The target was the DNA mimic protein DMP19 C-terminal domain-containing protein from Planococcaceae.

Target sequence: MWKSIEIHKNQLATHQDRWNACIEAVTENSVPPDQGTPKTAWFAYSYFFEMESGGHEAYFYHLDQVIKEYGDERFLQDTEKALQTIGADQHAAIVRQYGKKIWDLYLQVEEQSKQEDYFYEKLAAADKSYYSCEPSLQEYLETFCEENYQNLMTVLDG

Starting minibinder: STPPDLQDELNILYFAQHWDGPEKSERIWLLMVVFAIVRLKATIKALETGPDKSGKAQRKLARAQRVLKDNQAGRARLLNEFVGLAKARAAQ

Predicted structure:
């Protein structure tokens, strides 16, 4: 269930204010929402946060329990769909092309790996593709935020 | 066992908590990666001092160490962006 932050209208006056509020709204929720704009936001921002701070290995490392509980194919499909919904088709294609393969290798390398070099080859390729995308994922998320921030929070008038 | 060395993380938390500029999203990202680093250091300490010395435990340790290195690099990049934005604003 989405935990909606409450924020006063005067704290949403500028683009920067709205961007800050969207990030706060998503980061207050550790569990993926099941539908709607919150679901799109959660999956797209979670991928964005991890890619900006560490890349695909960090993404899988920090989300591995969420992925296991949600179901790996469903999680990756919903991430891809969220990225498509905000218009980030190149980023969605990275998740489609690399996501399941890298996740499977991530699990295999932990247990018993003769494919460790192949795993890191795929990680490097996926990371390179991400950083090569133009527009950047941040640009798509900023546009999404401007169009959708009111659907992610409770805006107070008083 | 001894707790992990968190002095850099504490310094950055103090810096971020006392920052009064408009860069709030960059502050949130910096804090999020600092929390990730704290968790990684705790995990690494537990694996290093724990009883399980199996190959799987060693691979978990190596993975956590690689992710820590990546997140420390990400933290440095985010901090540099944060400072750069503040300097650009001050120069206006």
């Amino acid at each position: 269930m989405w935990k909606s932050i409450e924020i006063h209208k005067n704290q949403l006056a500028t683009h920067q204010d709205r961007w800050n509020a969207c990030i706060e709204a998503v980061t207050e929720n550790s569990v993926p929402p099941d539908q709607g704009t919150p679901k799109t936001a959660w999956f797209a921002y979670s991928y964005f946060f991890e890619m900006e701070s560490g890349g695909h290995e960090a993404y899988f490392y920090h989300l591995d329990q969420v992925i296991k509980e949600y179901g790996d194919e469903r999680f990756l499909q919903d991430t891809e769909k969220a990225l498509q919904t905000i218009g980030a088709d190149q980023h969605a294609a990275i998740v489609r092309q690399y996501g399941k393969k890298i996740w499977d290798l991530y699990l295999q390398v932990e247990e018993q790996s003769k494919q460790e070099d192949y795993f890191y080859e795929k990680l490097a390729a996926a990371d390179k593709s991400y950083y090569s995308c133009e527009p950047s994922l941040q640009e798509y998320l900023e546009t999404f935020c401007e169009e959708n921030y009111q659907n992610l929070m409770t805006v107070l008038d008083g | 066992s001894t707790p992990p060395d968190l002095q850099d993380e504490l310094n950055i938390l103090y810096f971020a908590q006392h920052w009064d500029g408009p860069e709030k999203s960059e502050r949130i990202w910096l804090l999020m990666v600092v929390f990730a680093i704290v968790r990684l250091k705790a995990t690494i300490k537990a694996l290093e001092t724990g009883p399980d010395k199996s190959g799987k435990a060693q691979r978990k340790l190596a993975r956590a160490q690689r992710v820590l290195k990546d997140n420390q690099a990400g933290r440095a990049r985010l901090l540099n962006e944060f400072v750069g934005l503040a300097k650009a604003r001050a120069a206006q």

All structures and all effects on binding were computed predictions rather than measurements.

The first variant changed binder residues T to S at position 43, K to R at 56, A to L at 64 and R to I at 77. Relative to the starting design, the initial reference, the modelled interface deteriorated sharply, leaving no reliable binding mode. K56 had formed a salt bridge with target E111, and R77 a hydrogen bond to the backbone of target E52. Isoleucine cannot supply that bond, and leucine may have crowded target Y61.

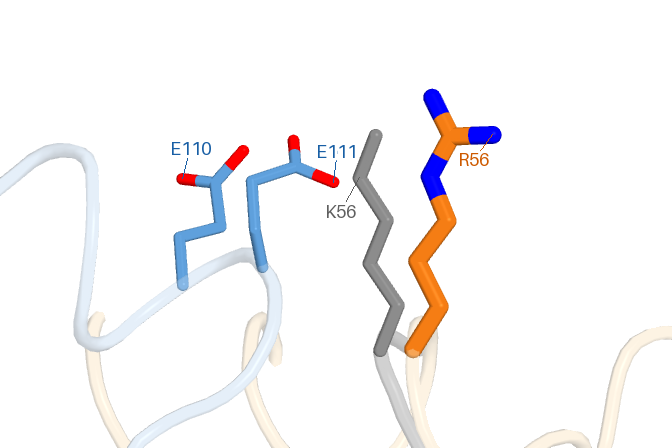
K to R at position 56 overlaid on the reference pose near E110 and E111, with the old side chain gray, the new one orange and target residues blue. The close-ups each come from a single predicted structure, whose polar contacts are dashed; a bond that most other predictions lack is treated as absent in the text.

Substituting K to Q at position 56, R to L at 59, N to Q at 71 and G to A at 74 was predicted to diminish binding greatly. The binder could no longer be placed with confidence. R59 had hydrogen-bonded to the backbone of target V109, E110 and E111, which leucine's side chain cannot do, while glutamine lacked the charge that paired K56 with target E111.

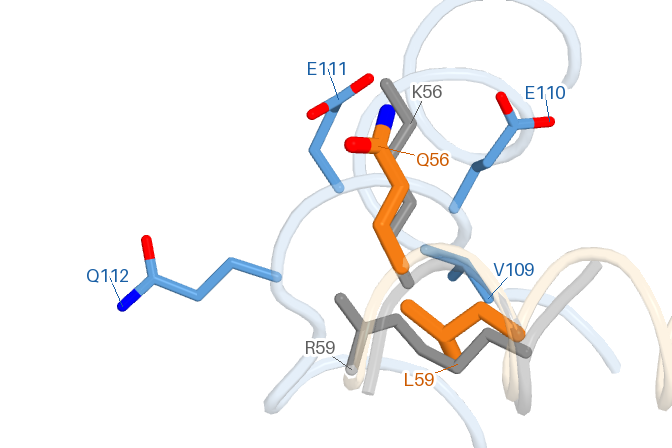
R to L at position 59 and K to Q at 56, overlaid on the reference pose beside target V109 to Q112.

The next variant carried V to I at position 33, L to F at 40, T to V at 43 and R to Q at 63. It produced a large predicted loss, with no dependable pose. R63 had bridged the acidic target residues E57 and E110 while lying against Y61 and Y106. The shorter, neutral glutamine probably could not fill this role, although added bulk at 33 and 40 may also have mattered.

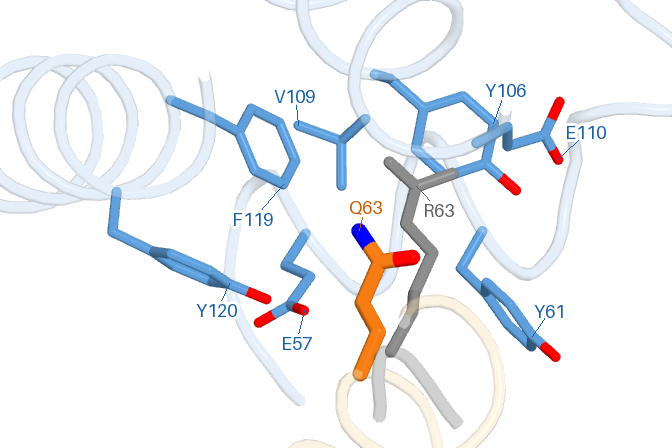
R to Q at position 63, with target E57, Y61, Y106 and E110.

With A to S at position 36, K to R at 56 and K to Y at 60, the modelled interface deteriorated severely. Its geometry became uncertain. K60 had rested on target E110, so tyrosine removed a positive charge beside an acidic patch. Arginine preserved the charge at 56, but its own effect could not be separated.

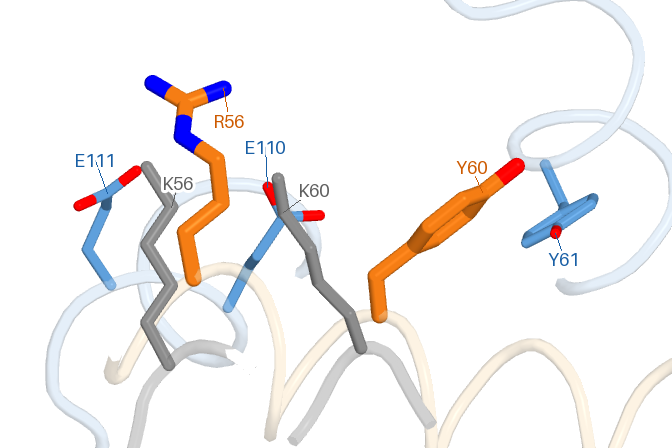
K to R at position 56 and K to Y at 60, overlaid on the reference pose near target Y61, E110 and E111.

A large predicted loss followed P to D at position 22, I to M at 28, R to K at 59 and G to L at 74. No trustworthy complex emerged. Lysine offers fewer hydrogen-bond donors than arginine for the target backbone at V109 to E111, and leucine may not have fitted where G74 grazed target S53.

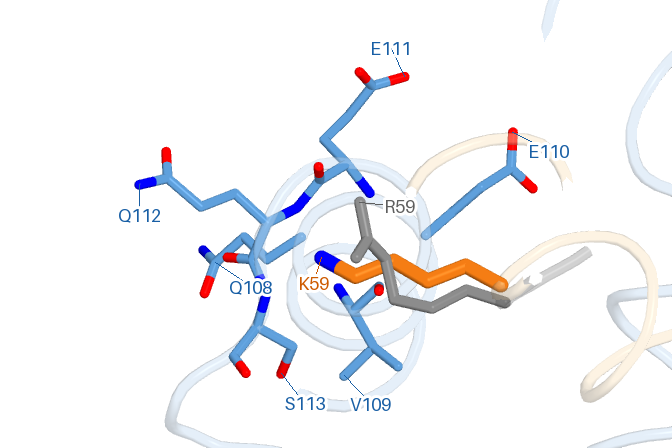
R to K at position 59, overlaid on the reference pose beside target Q108 to S113.

Changing I to A at position 28, R to I at 66 and G to E at 74 was predicted to diminish binding markedly. The docking was unresolved. I28 had covered target I23 and T27, and R66 had paired with target E57 and hydrogen-bonded to Y120. The variant thus gave up both hydrophobic bulk and a complementary charge.

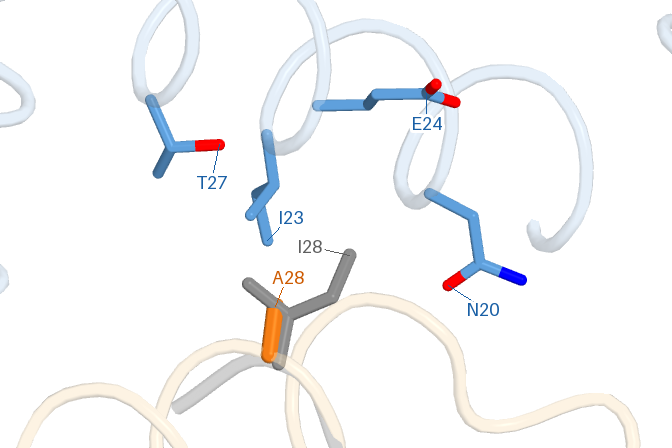
I to A at position 28, overlaid on the reference pose near target N20, I23, E24 and T27.

The substitutions K to R at position 45, D to Q at 70 and L to K at 85 were predicted to boost binding. D70 had lain against target G54, close to the like charge of E57, whereas Q70 hydrogen-bonded to E57. Exchanging repulsion for a hydrogen bond was the likeliest explanation, since positions 45 and 85 made no lasting target contact, but it was not tested alone. All three substitutions were carried into the new reference.

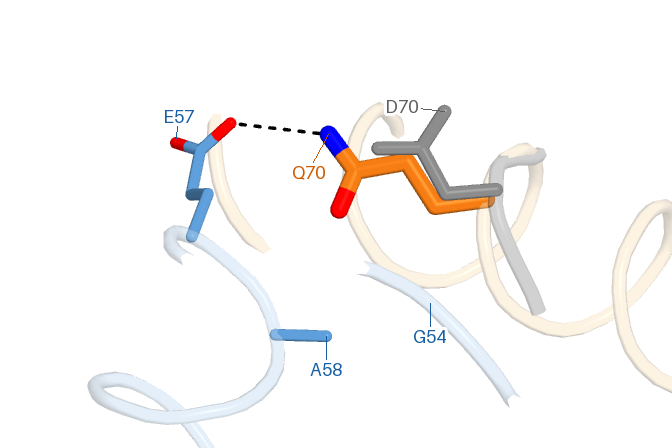
D to Q at position 70, with target G54, E57 and A58.

Combining E to K at position 23, A to L at 36, L to I at 40 and R to H at 77 gave a predicted loss. L36 gained packing against target F49 and H62, but I40 kept only H62 where leucine had also reached Y61, and H77 lost the bond to the backbone of target E52. Binder W29 and V33 also parted from target W19 and S53, respectively. The added packing apparently did not compensate.

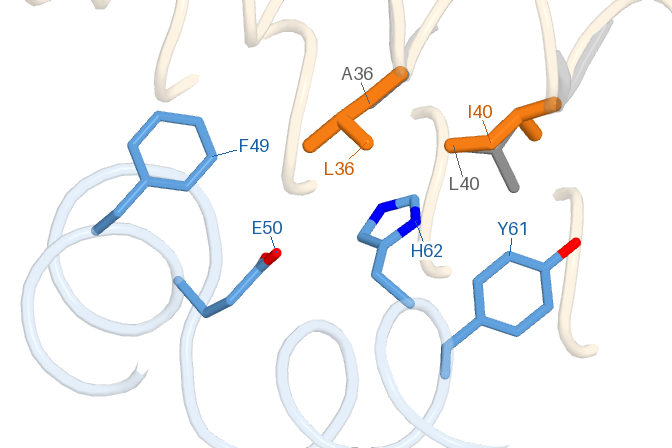
L to I at position 40 and A to L at 36, with target F49, Y61 and H62.

The modelled interface deteriorated greatly with I to V at position 28, R to E at 59, R to K at 66 and N to Q at 71. The binder's placement was unreliable. Glutamate at 59 put a negative charge where arginine had donated hydrogen bonds, beside target E110 and E111. Lengthening N71 may also have disturbed its bonds to target H62 and the S53 backbone.

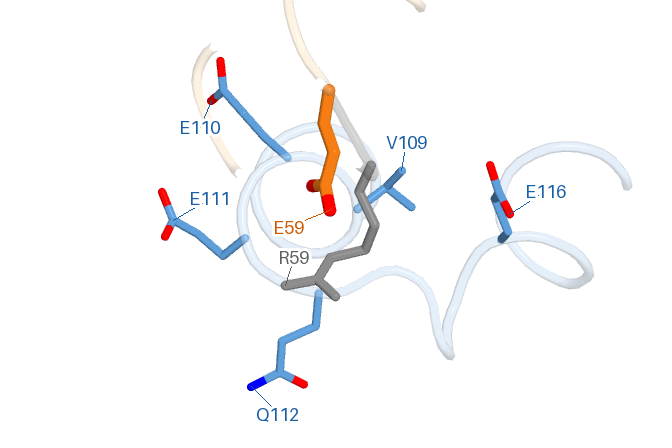
R to E at position 59, with target V109 to Q112 and E116.

Another variant introduced S to Y at position 25, T to Y at 43, K to Y at 56 and K to H at 60. The predicted loss was large, and no credible pose remained. The small S25 had hydrogen-bonded to target W19 and N20, a close fit that tyrosine might alter. Both lysines facing target E110 and E111 were also gone.

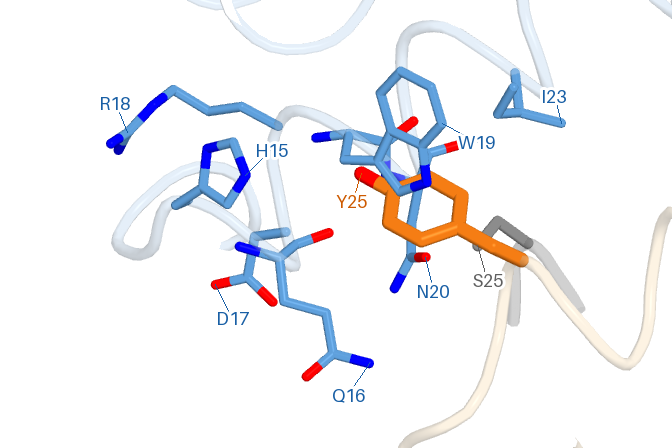
S to Y at position 25, overlaid on the reference pose near target W19, N20 and I23.

With M to Q at position 32, A to E at 42, E to Q at 48 and A to K at 73, the modelled interface improved. M32 had packed against target T27 and F49. Q32 kept F49, and both packed against and hydrogen-bonded to target Y45, which binder W29 now also touched. An amide plausibly suited this aromatic surface with its tyrosine hydroxyl. The other positions had no persistent target contact, though indirect effects remained possible. This variant, with all four substitutions, became the reference.

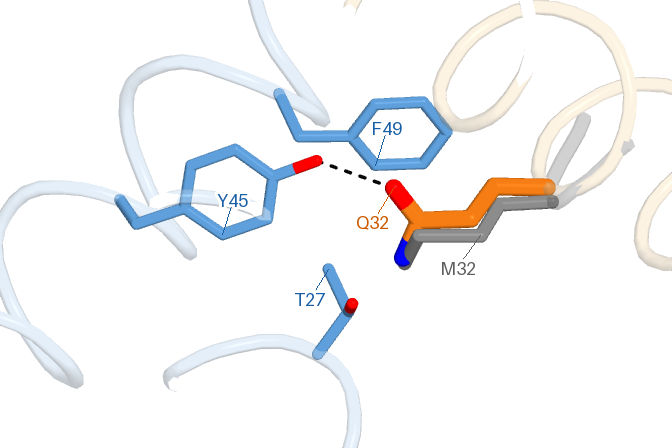
M to Q at position 32, with target T27, Y45 and F49.

Substituting S to Y at position 25, Q to I at 32 and R to K at 59 was predicted to diminish binding substantially. Y25 packed against target W19 and I23 but lost serine's side-chain bond to N20, and I32 traded target Y45 and F49 for T27. K59 bonded to target S113 and paired with E116, yet gave up the backbone of V109 to E111. These new contacts seemed poor replacements for the original hydrogen bonds.

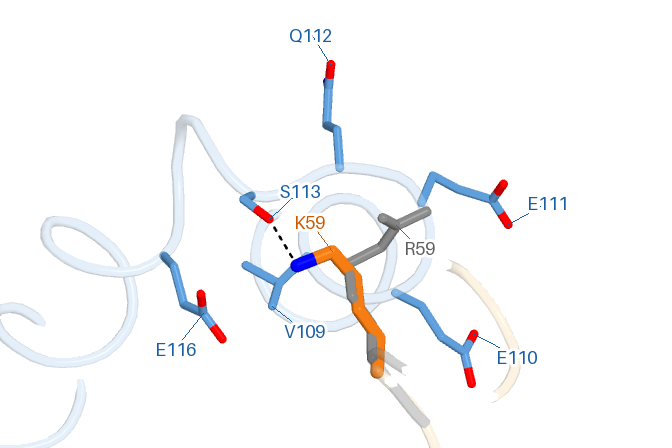
R to K at position 59, with target V109 to S113 and E116.

The substitutions N to Y at position 11, K to P at 24 and W to M at 29 left predicted binding essentially unchanged, and the reference was retained. P24 still touched target N20, while M29 kept target F48 and F49 but not W19 or Y45. Binder P22 lost its backbone bonds, and Q32 its bond to target Y45. New contacts from binder E23 to target Q16 and N20 may have offset these losses.

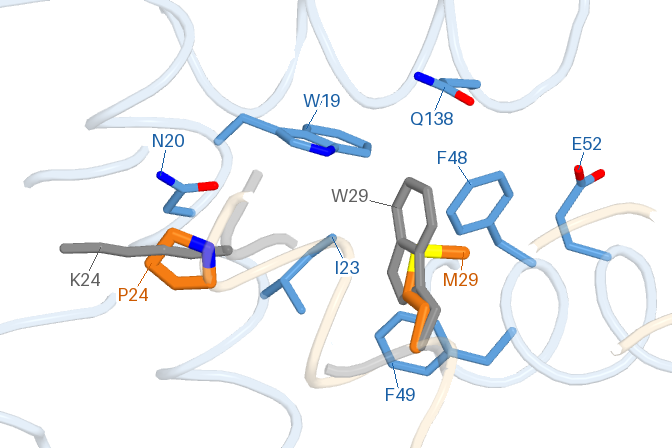
W to M at position 29 and K to P at 24, with target W19, N20, F48 and F49.

Changing E to D at position 23, R to E at 39, L to F at 40 and R to M at 63 brought a large predicted loss. The complex had no well-defined arrangement. Methionine could not reproduce the salt bridges from R63 to target E57 and E110, and phenylalanine may have crowded target Y61 and H62.

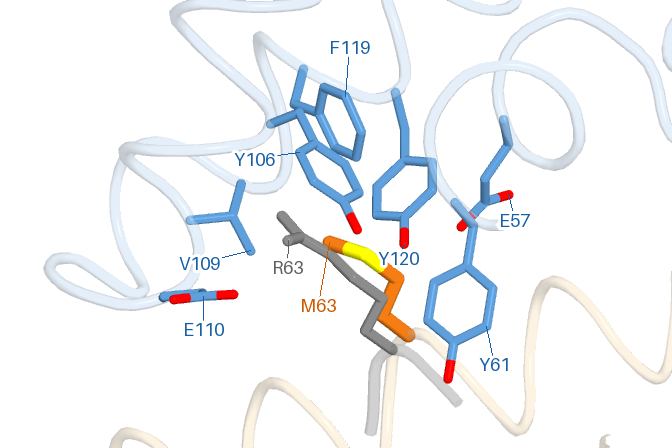
R to M at position 63, with target E57, Y61, Y106 and E110.

A variant with K to P at position 24, R to M at 63 and E to K at 81 was predicted to diminish binding. M63 packed against target Y61, Y106 and F119, but the salt bridges and the bond to the Y106 backbone vanished. Binder P22 and S25 also lost backbone hydrogen bonds. Because P24 had appeared in a neutral variant, position 63 was the likelier cause, suggesting that packing there could not replace charge.

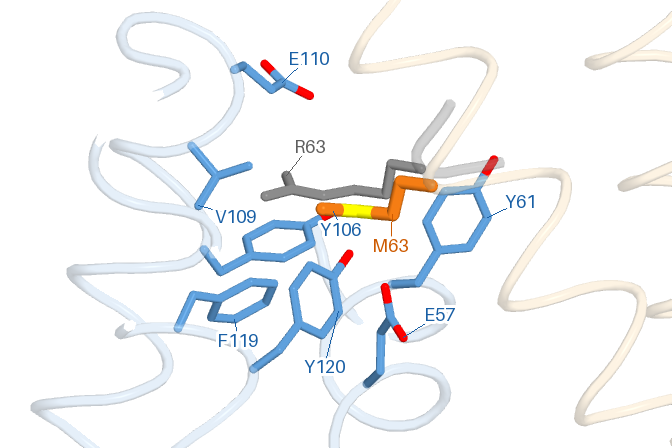
R to M at position 63, with target E57, Y61, Y106, E110 and F119.

The best design combined the two accepted sets of substitutions, giving Q32, E42, R45, Q48, Q70, K73 and K85. Its modelled interface was confident and greatly improved over the start.

Final sequence: STPPDLQDELNILYFAQHWDGPEKSERIWLLQVVFAIVRLKETIRALQTGPDKSGKAQRKLARAQRVLKQNQKGRARLLNEFVGKAKARAAQ

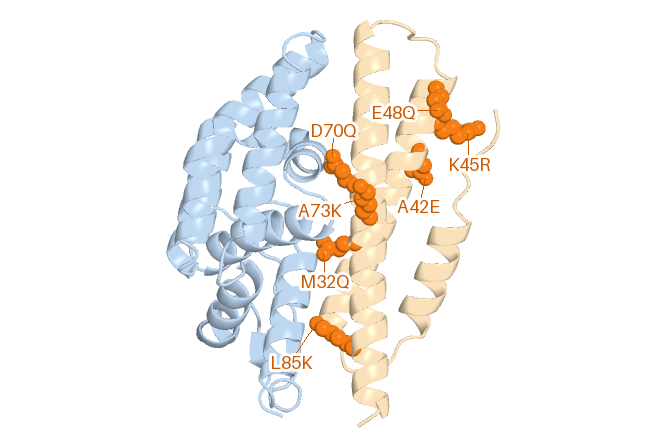
The final complex, with the target pale blue, the binder pale orange and side chains differing from the start as orange spheres.

Because substitutions always came in groups, the preferences of individual positions remained inferences. Along the binder's third helix, the predictions favored positive side chains facing the target's glutamates: R63 and R66 at E57, K60 and R63 at E110, and K56 at E111. Position 59 appeared to need arginine for the target backbone at V109 to E111. Neutral Q70 suited target E57, while N71 and R77 supplied hydrogen bonds around target E52, S53 and H62.

On the second helix, the predictions favored a small polar residue at 25, hydrophobic side chains at 28, 29 and 40, and glutamine at 32 against target Y45 and F49. Position 29 tolerated methionine in one combination. They argued against placing acidic residues beside the target's glutamates, replacing the interface arginines, even with lysine, and adding bulk at 25, 40 or 74.